Q: The target is a DUF5753 domain-containing protein from Actinosynnema sp. ALI-1.44: MVLRKRNPLHIHTLIDEAALRRIIGTRAVMVDQLDHLVEMAKMANVTIQVLPLDLCTPGPYSGTMILLSYPESDEPDSAYVESMAGGETIGDDAVVATLSNVWEDIAAAAPSPQKSIKAIKAIRGEHAGR

The starting minibinder is: DDDDDVRIRMLLLPGPDDSSSAGAFADDAFDAAIDDDDDEINRIMDLIFDLVRLSAPPSASPAEADALAARTVSALLPLLRRRRR

Computed backbone of the complex, before any changes:
């Protein structure tokens, strides 16, 4: 067991339920996408939480925010913010810390990963039923 | 092994309808998982691509959603390599 290499990448994603219900492409494409999310969530280094439609998300964030942390290194955290207007990498420690706090608050308020995977499967079934 | 792990935390909120972008340049959603030595990285980057595409604004076409996801993945790769000295 201890001879096994550690997973070098850990991903924890908070995704709005609306993104899973909206159809980009076709319903068949959505089914394939949701199946892929469920399969990836089986990996020990992948955590997915779905933000319910009625969850109040604090702050003015829209689009994609990605925080990168290097927990066993002296490398400071950084953030990447993406929108249709373009992307920006943020290295300012105070800004990154603020974004991290917002992320942690939302993650704590969201349903567990297990409940979230159940929700993904239910939405997948709705797409497939049509 | 005490090599550094990278922790990626994502928040994906579809924004309000915002048509400020000049739109997609019809880039294909080309995911080249060419390097088998980095299977885990490739799988994670593919997951990130899919998640960003799903979270594109409601006004985005499929091609625009693909382009947004591709841009995000391209921007993240250098950050994943920063630990190396």
């Amino acid at each position: 067991m201890v001879l096994r290499k550690r997973n070098p990448l850990h991903i924890h994603t908070l995704i709005d339920e609306a993104a899973l219900r909206r159809i980009i492409g076709t319903r068949a494409v959505m089914v394939d996408q949701l199946d892929h999310l469920v399969e990836m969530a089986k990996m020990a280094n992948v955590t997915i939480q779905v933000l319910p439609l009625d969850l109040c998300t604090p702050g003015p964030y829209s689009g994609t925010m990605i925080l990168l942390s290097y927990p066993e290194s002296d490398e400071p955290d950084s953030a990447y913010v993406e929108s249709m207007a373009g992307g920006e990498t943020i290295g300012d420690d105070a800004v990154v810390a603020t974004l991290s706090n917002v992320w942690e608050d939302i993650a704590a308020a969201a349903p567990s990963p297990q409940k979230s995977i159940k929700a993904i499967k239910a939405i997948r079934g709705e797409h497939a039923g049509r | 092994d005490d090599d550094d792990d990278v922790r990626i935390r994502m928040l994906l909120l579809p924004g309000p309808d915002d048509s400020s972008s000049a739109g997609a340049f019809a880039d294909d959603a080309f995911d080249a998982a060419i390097d088998d030595d980095d299977d885990e990285i490739n799988r994670i980057m593919d997951l990130i691509f899919d998640l960003v595409r799903l979270s594109a604004p409601p006004s985005a076409s499929p091609a625009e959603a693909d382009a947004l996801a591709a841009r995000t993945v391209s921007a993240l790769l250098p950050l994943l390599r920063r630990r190396r000295r």

A: All structures and binding outcomes here are computed predictions, not measurements.

Q: Would swapping the binder's Leu47 to Ile, Leu54 to Phe and Leu79 to Arg hurt how it sticks?

A: No, likely no real effect. Phe54 trades target Met30 for a wider patch including Leu20, Leu34 and Leu37, while Ile47 and Arg79 retain their predecessors' packing. Binder Met10 and Ile48 lose target Ile11, perhaps offsetting any gain. The start remains the running best.

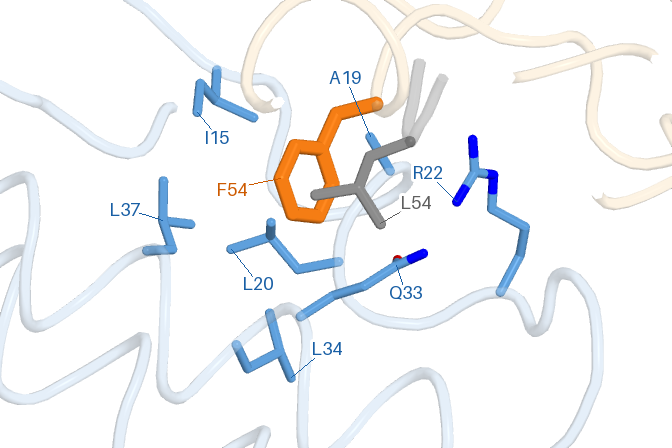
Leu54 to Phe (old side chain gray, new orange) is shown with target Leu20, Leu34 and Leu37 in blue. Each close-up shows one of several predicted models, with close polar atoms joined by dashes; the text counts only contacts that most of the models share.

Q: True or false: Asp3 to Ser, Arg43 to Ile and Leu79 to Val strengthen binding.

A: False; predicted binding is essentially unchanged. Ile43 adds target Met40, but the shorter Val79 gives up packing against target Leu68 and Thr89. Position 3 stays peripheral.

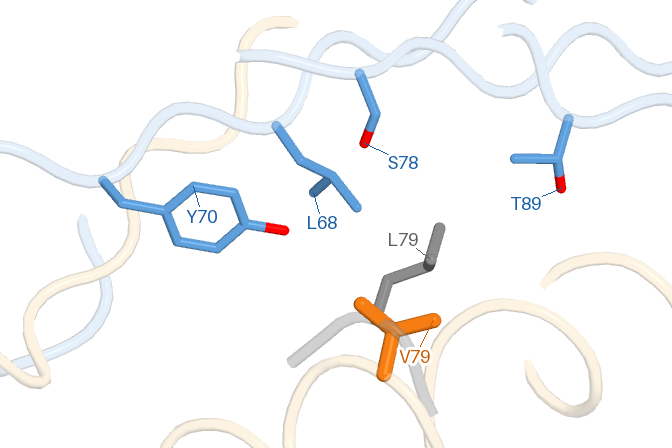
Leu79 to Val is shown with target Leu68, Tyr70 and Thr89.

Q: Where does Asp5 to Pro with Asp50 to Thr land relative to the running best?

A: Above it in the predictions, so both swaps carry forward. Pro5 trades a hydrogen bond to target His10 for packing against Pro8, and may stiffen the lead-in to the binder's strand. Thr50 sheds a charge while keeping target Gln33 and His36. Neither earns the credit alone.

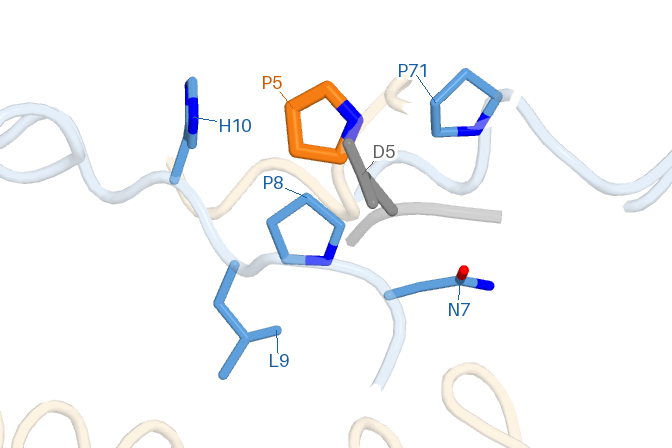
Asp5 to Pro is shown with target Pro8 and His10.

Q: Would Arg7 to Thr and Leu11 to Asn hurt?

A: Yes, they're predicted to hurt. Both strand positions keep their backbone pairing, and Thr7 adds a hydrogen bond to target Ser69. Polar Asn11, however, loses leucine's packing against target Leu14, Met65 and Ile106, plausibly the main cost.

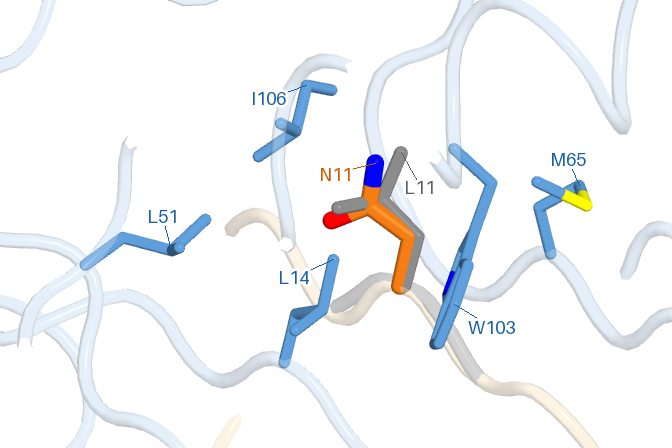
Leu11 to Asn is shown with target Leu14, Met65 and Ile106.

Q: True or false: Arg43 to Glu and Leu68 to Ile strengthen binding.

A: False; modelled binding holds level. Glu43 only grazes target Met40 and Met43, and Ile68 largely lets go of target Glu82, suggesting these helix contacts contribute little.

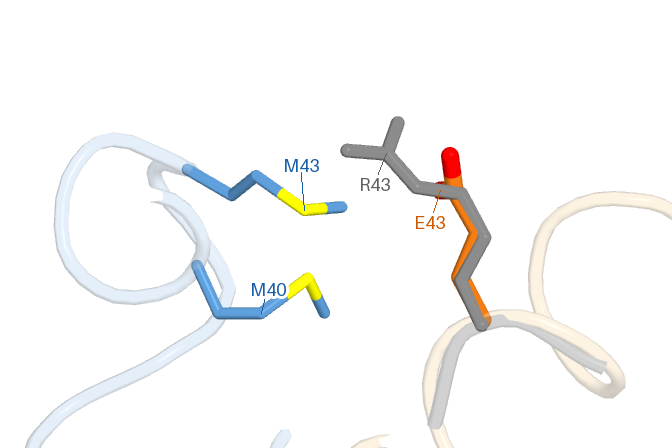
Arg43 to Glu is shown with target Met40 and Met43.

Q: Where does Asp46 to Ser with Leu54 to Val land?

A: On par, as computed. Val54 loses target Ile15 and Leu37 but keeps Met30 and Gln33, so a smaller hydrophobic residue seems adequate. Position 46 just brushes target His36 either way.

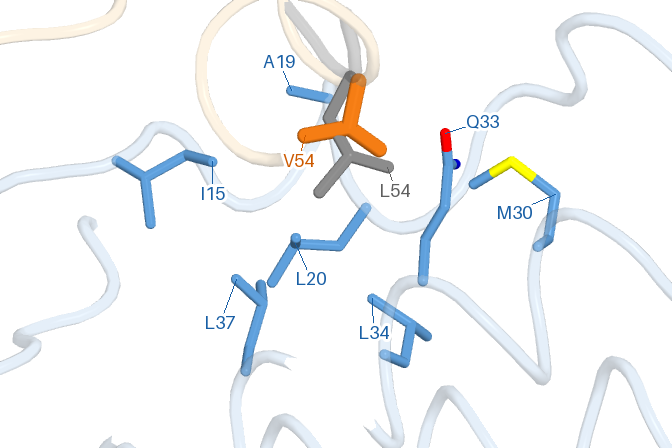
Leu54 to Val is shown with target Ile15, Met30, Gln33 and Leu37.

Q: Would Leu12 to Arg and Glu40 to Ala hurt?

A: Yes, weaker binding is expected. Arg12 gains a salt bridge to target Asp16, but loses backbone pairing with Leu14 and Asp16 and packing against Ile15 and Thr64. It also nears the target's positive Arg22. Ala40 drops hydrogen bonds to target Leu9 and Asn45, so either swap could be responsible.

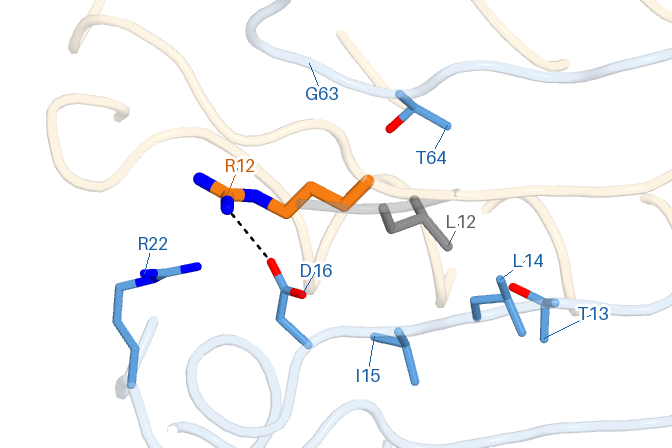
Leu12 to Arg is shown with target Ile15, Asp16 and Arg22.

Q: True or false: Val6 to Asn and Leu11 to Ile strengthen binding.

A: False; the prediction is about the same. Asn6 keeps its backbone bonds but loses target Leu9. Ile11 retains leucine's partners and adds target Leu51, Tyr61 and Trp103. Alongside the Asn11 round, this suggests position 11 needs a hydrophobic side chain.

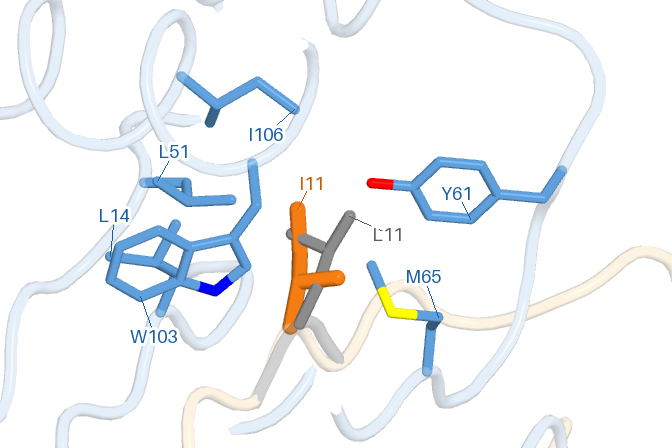
Leu11 to Ile is shown with target Leu51, Tyr61 and Trp103.

Q: Where does Arg9 to Ile with Leu12 to Ile land?

A: Below the running best, by prediction. Ile12 preserves leucine's contacts. Ile9 still lies against target Leu67 and Trp103, but forfeits salt bridges to Asp77 and Glu104 and a hydrogen bond to Ser100, the likelier cause.

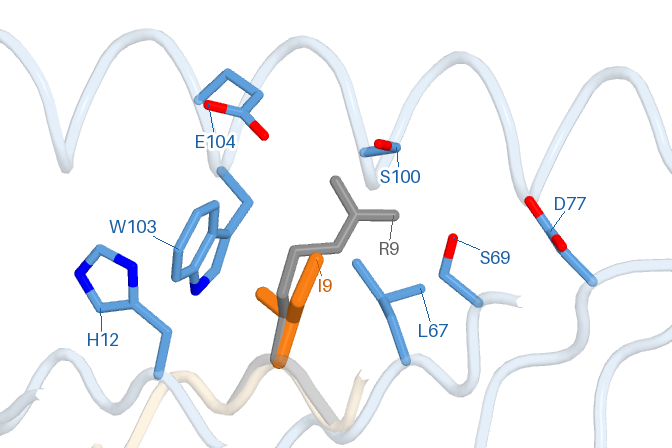
Arg9 to Ile is shown with target Asp77, Ser100, Trp103 and Glu104.

Q: Would Ile8 to Lys, Ala22 to Leu and Leu47 to Glu hurt?

A: Yes, predicted binding falls sharply, and the binder shifts position. Lys8 loses strand pairing with target His10 and His12, Leu22 loses a backbone bond to target Met84, and Glu47 retains only target Met40. Positions 8 and 47 both cover target Ile11 in the running best, and charges probably suit that oily surface poorly.

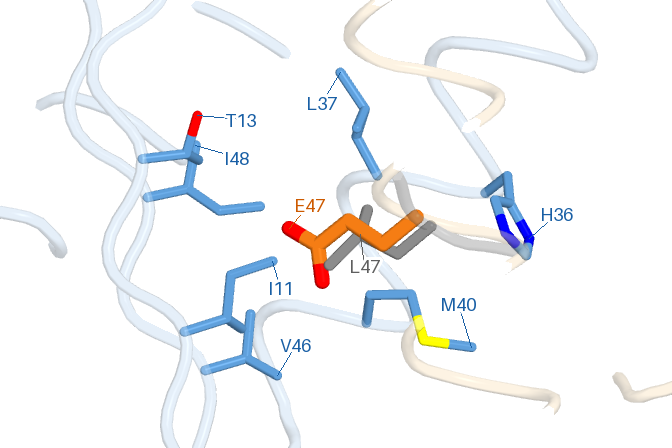
Leu47 to Glu is shown with target Ile11, Met40 and Val46.

Q: True or false: Ile8 to Tyr, Arg53 to Leu and Leu54 to Gln strengthen binding.

A: False; modelled binding gets much weaker. Leu53 loses the hydrogen bond to target Gln33, and polar Gln54 loses packing against target Ile15, Gln33 and Leu37. Tyr8 adds target Leu9 and Ile66, though its bulk may strain the fit. The three effects can't be separated.

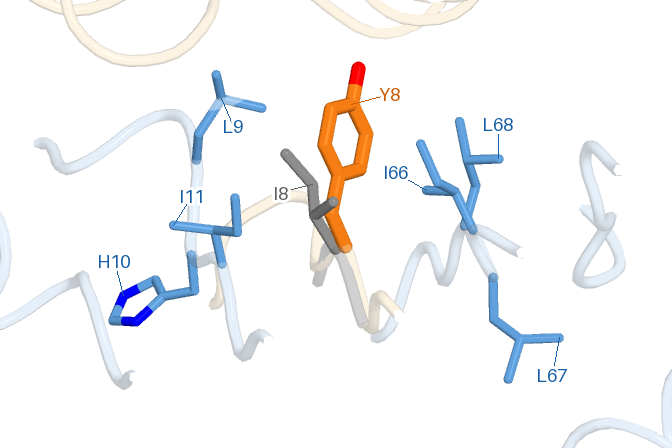
Ile8 to Tyr is shown with target Leu9, Ile11, Ile66 and Leu68.

Q: Where does Ile48 to Trp with Ser55 to Tyr land?

A: Far below the running best, as computed. Trp48 leaves target Ile11 for Thr64 and Ile66. Tyr55 presses against target Ile15 and Ala19, which serine only skims, and bonds to Asp16's backbone. Binder Leu12 loses its hold on that same Ile15 and Asp16, suggesting the enlarged helix residues crowd the strand.

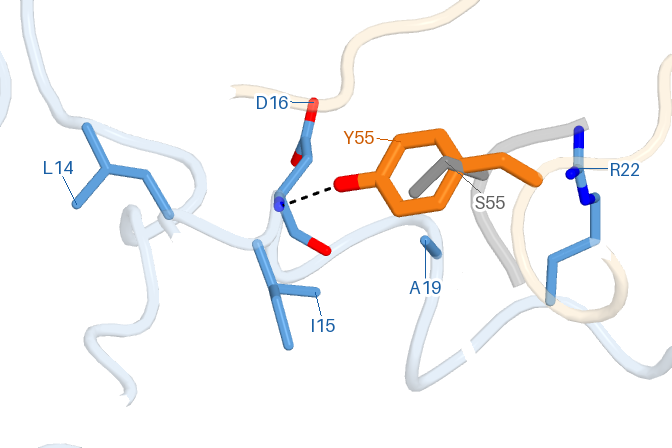
Ser55 to Tyr is shown with target Ile15, Asp16 and Ala19.

Q: Would Val6 to Ile, Gly15 to Pro and Arg83 to His hurt?

A: No, they should help, actually, and all three carry forward. Ile6 keeps valine's contacts and adds target Asn7. His83 replaces a salt bridge to target Glu75 with packing and a hydrogen bond, and its backbone also bonds to Asn7. Pro15 hardly meets the target but may steady the loop after the strand. Their individual shares are unknown.

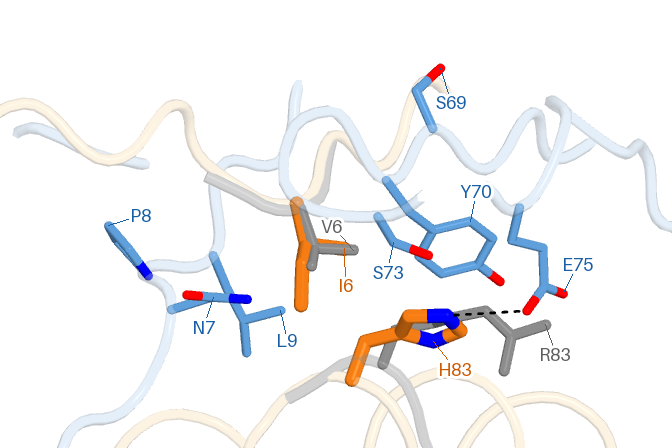
Val6 to Ile and Arg83 to His are shown with target Asn7, Tyr70 and Glu75.

Q: True or false: Met10 to Asn, Glu40 to Val and Ala56 to Leu strengthen binding.

A: False; expected binding drops steeply. Asn10 gains hydrogen bonds to target Thr13 and Met65 but loses Ile11, and burying an amide mid-strand may be costly. Val40 and Leu56 lose hydrogen bonds to target Asn45 and Arg22 respectively, which could also matter.

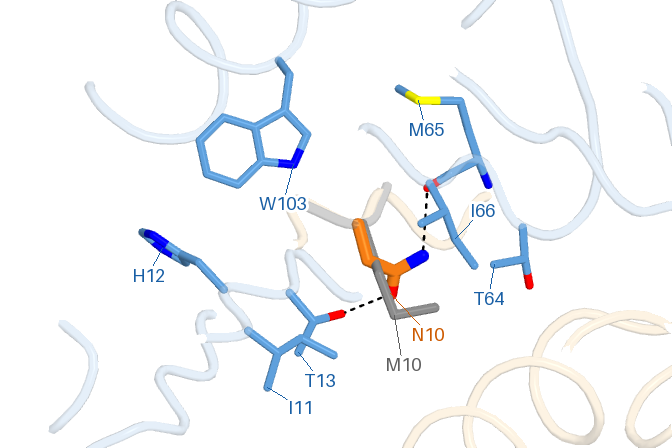
Met10 to Asn is shown with target Ile11, Thr13, Met65 and Ile66.

Q: Where does Asp3 to Tyr with Leu13 to Tyr land?

A: On par in the predictions. Tyr3 removes a negative charge near target Glu72, and Tyr13 adds target Leu51 and Thr57. The contacts don't explain why no benefit follows.

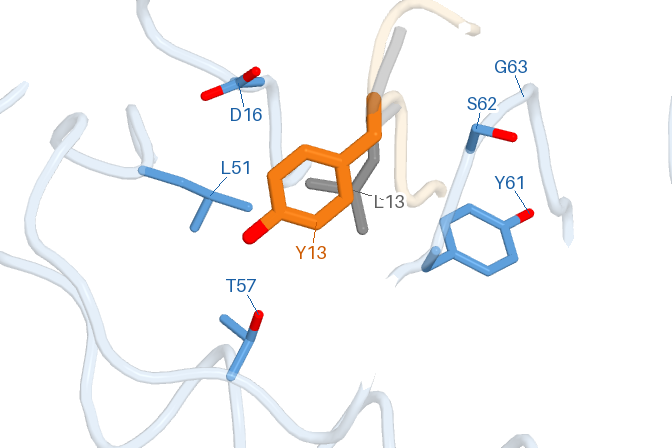
Leu13 to Tyr is shown with target Leu51, Thr57 and Tyr61.

Q: Would Leu13 to Val, Ser55 to Ala and Leu68 to Ile hurt?

A: No, little effect is predicted. Val13 keeps leucine's partners and adds target Ser62, while Ala55 stays small and scarcely engaged. Ile68 loses packing against target Glu82 and Met84, which seems dispensable.

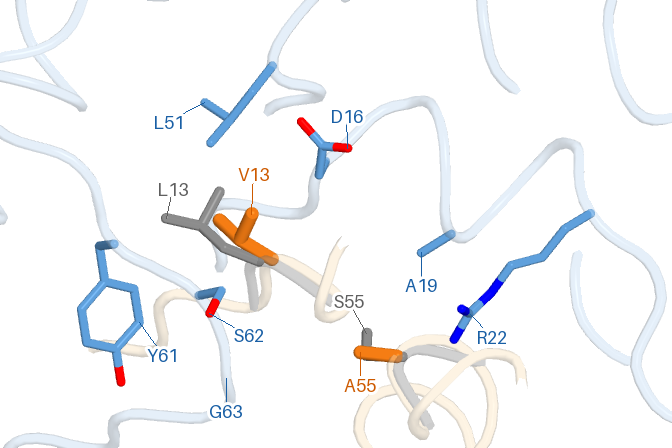
Leu13 to Val and Ser55 to Ala are shown with target Asp16, Ala19, Tyr61 and Ser62.

Q: Which design is best overall?

A: The one carrying Asp5 to Pro, Val6 to Ile, Gly15 to Pro, Asp50 to Thr and Arg83 to His. It is predicted to bind better than the start, with a confidently modelled interface: DDDDPIRIRMLLLPPPDDSSSAGAFADDAFDAAIDDDDDEINRIMDLIFTLVRLSAPPSASPAEADALAARTVSALLPLLRRHRR

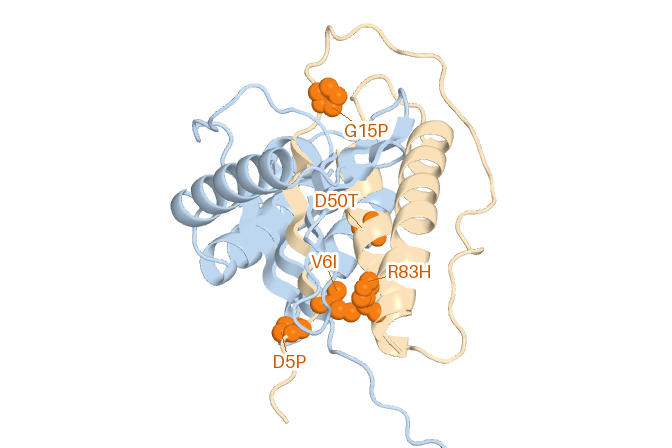
The final complex shows the target in pale blue, the binder in pale orange and the changed side chains as orange spheres.

Q: What does this target want from a binder?

A: The predictions favor a strand at binder positions 6 to 13, backbone-paired with target strands on both sides. They favor hydrophobic side chains at 8, 10, 11 and 12, and arginine at 9 to reach target Glu104.

On the binder's first helix, they favor aliphatic residues at 47 and 48 over target Ile11, a hydrophobic one at 54, a small one at 55, and hydrogen bonds from Glu40 and Arg53. Pro5 with Thr50, and Ile6 with Pro15 and His83, help as groups. Binder positions 3, 13, 43, 68 and 79 appear tolerant.

Since the swaps come in combinations, each preference is an inference. Together they argue against polar or charged groups on the hydrophobic patches, bulky aromatics at 48 and 55, and extra contacts gained at the expense of strand pairing.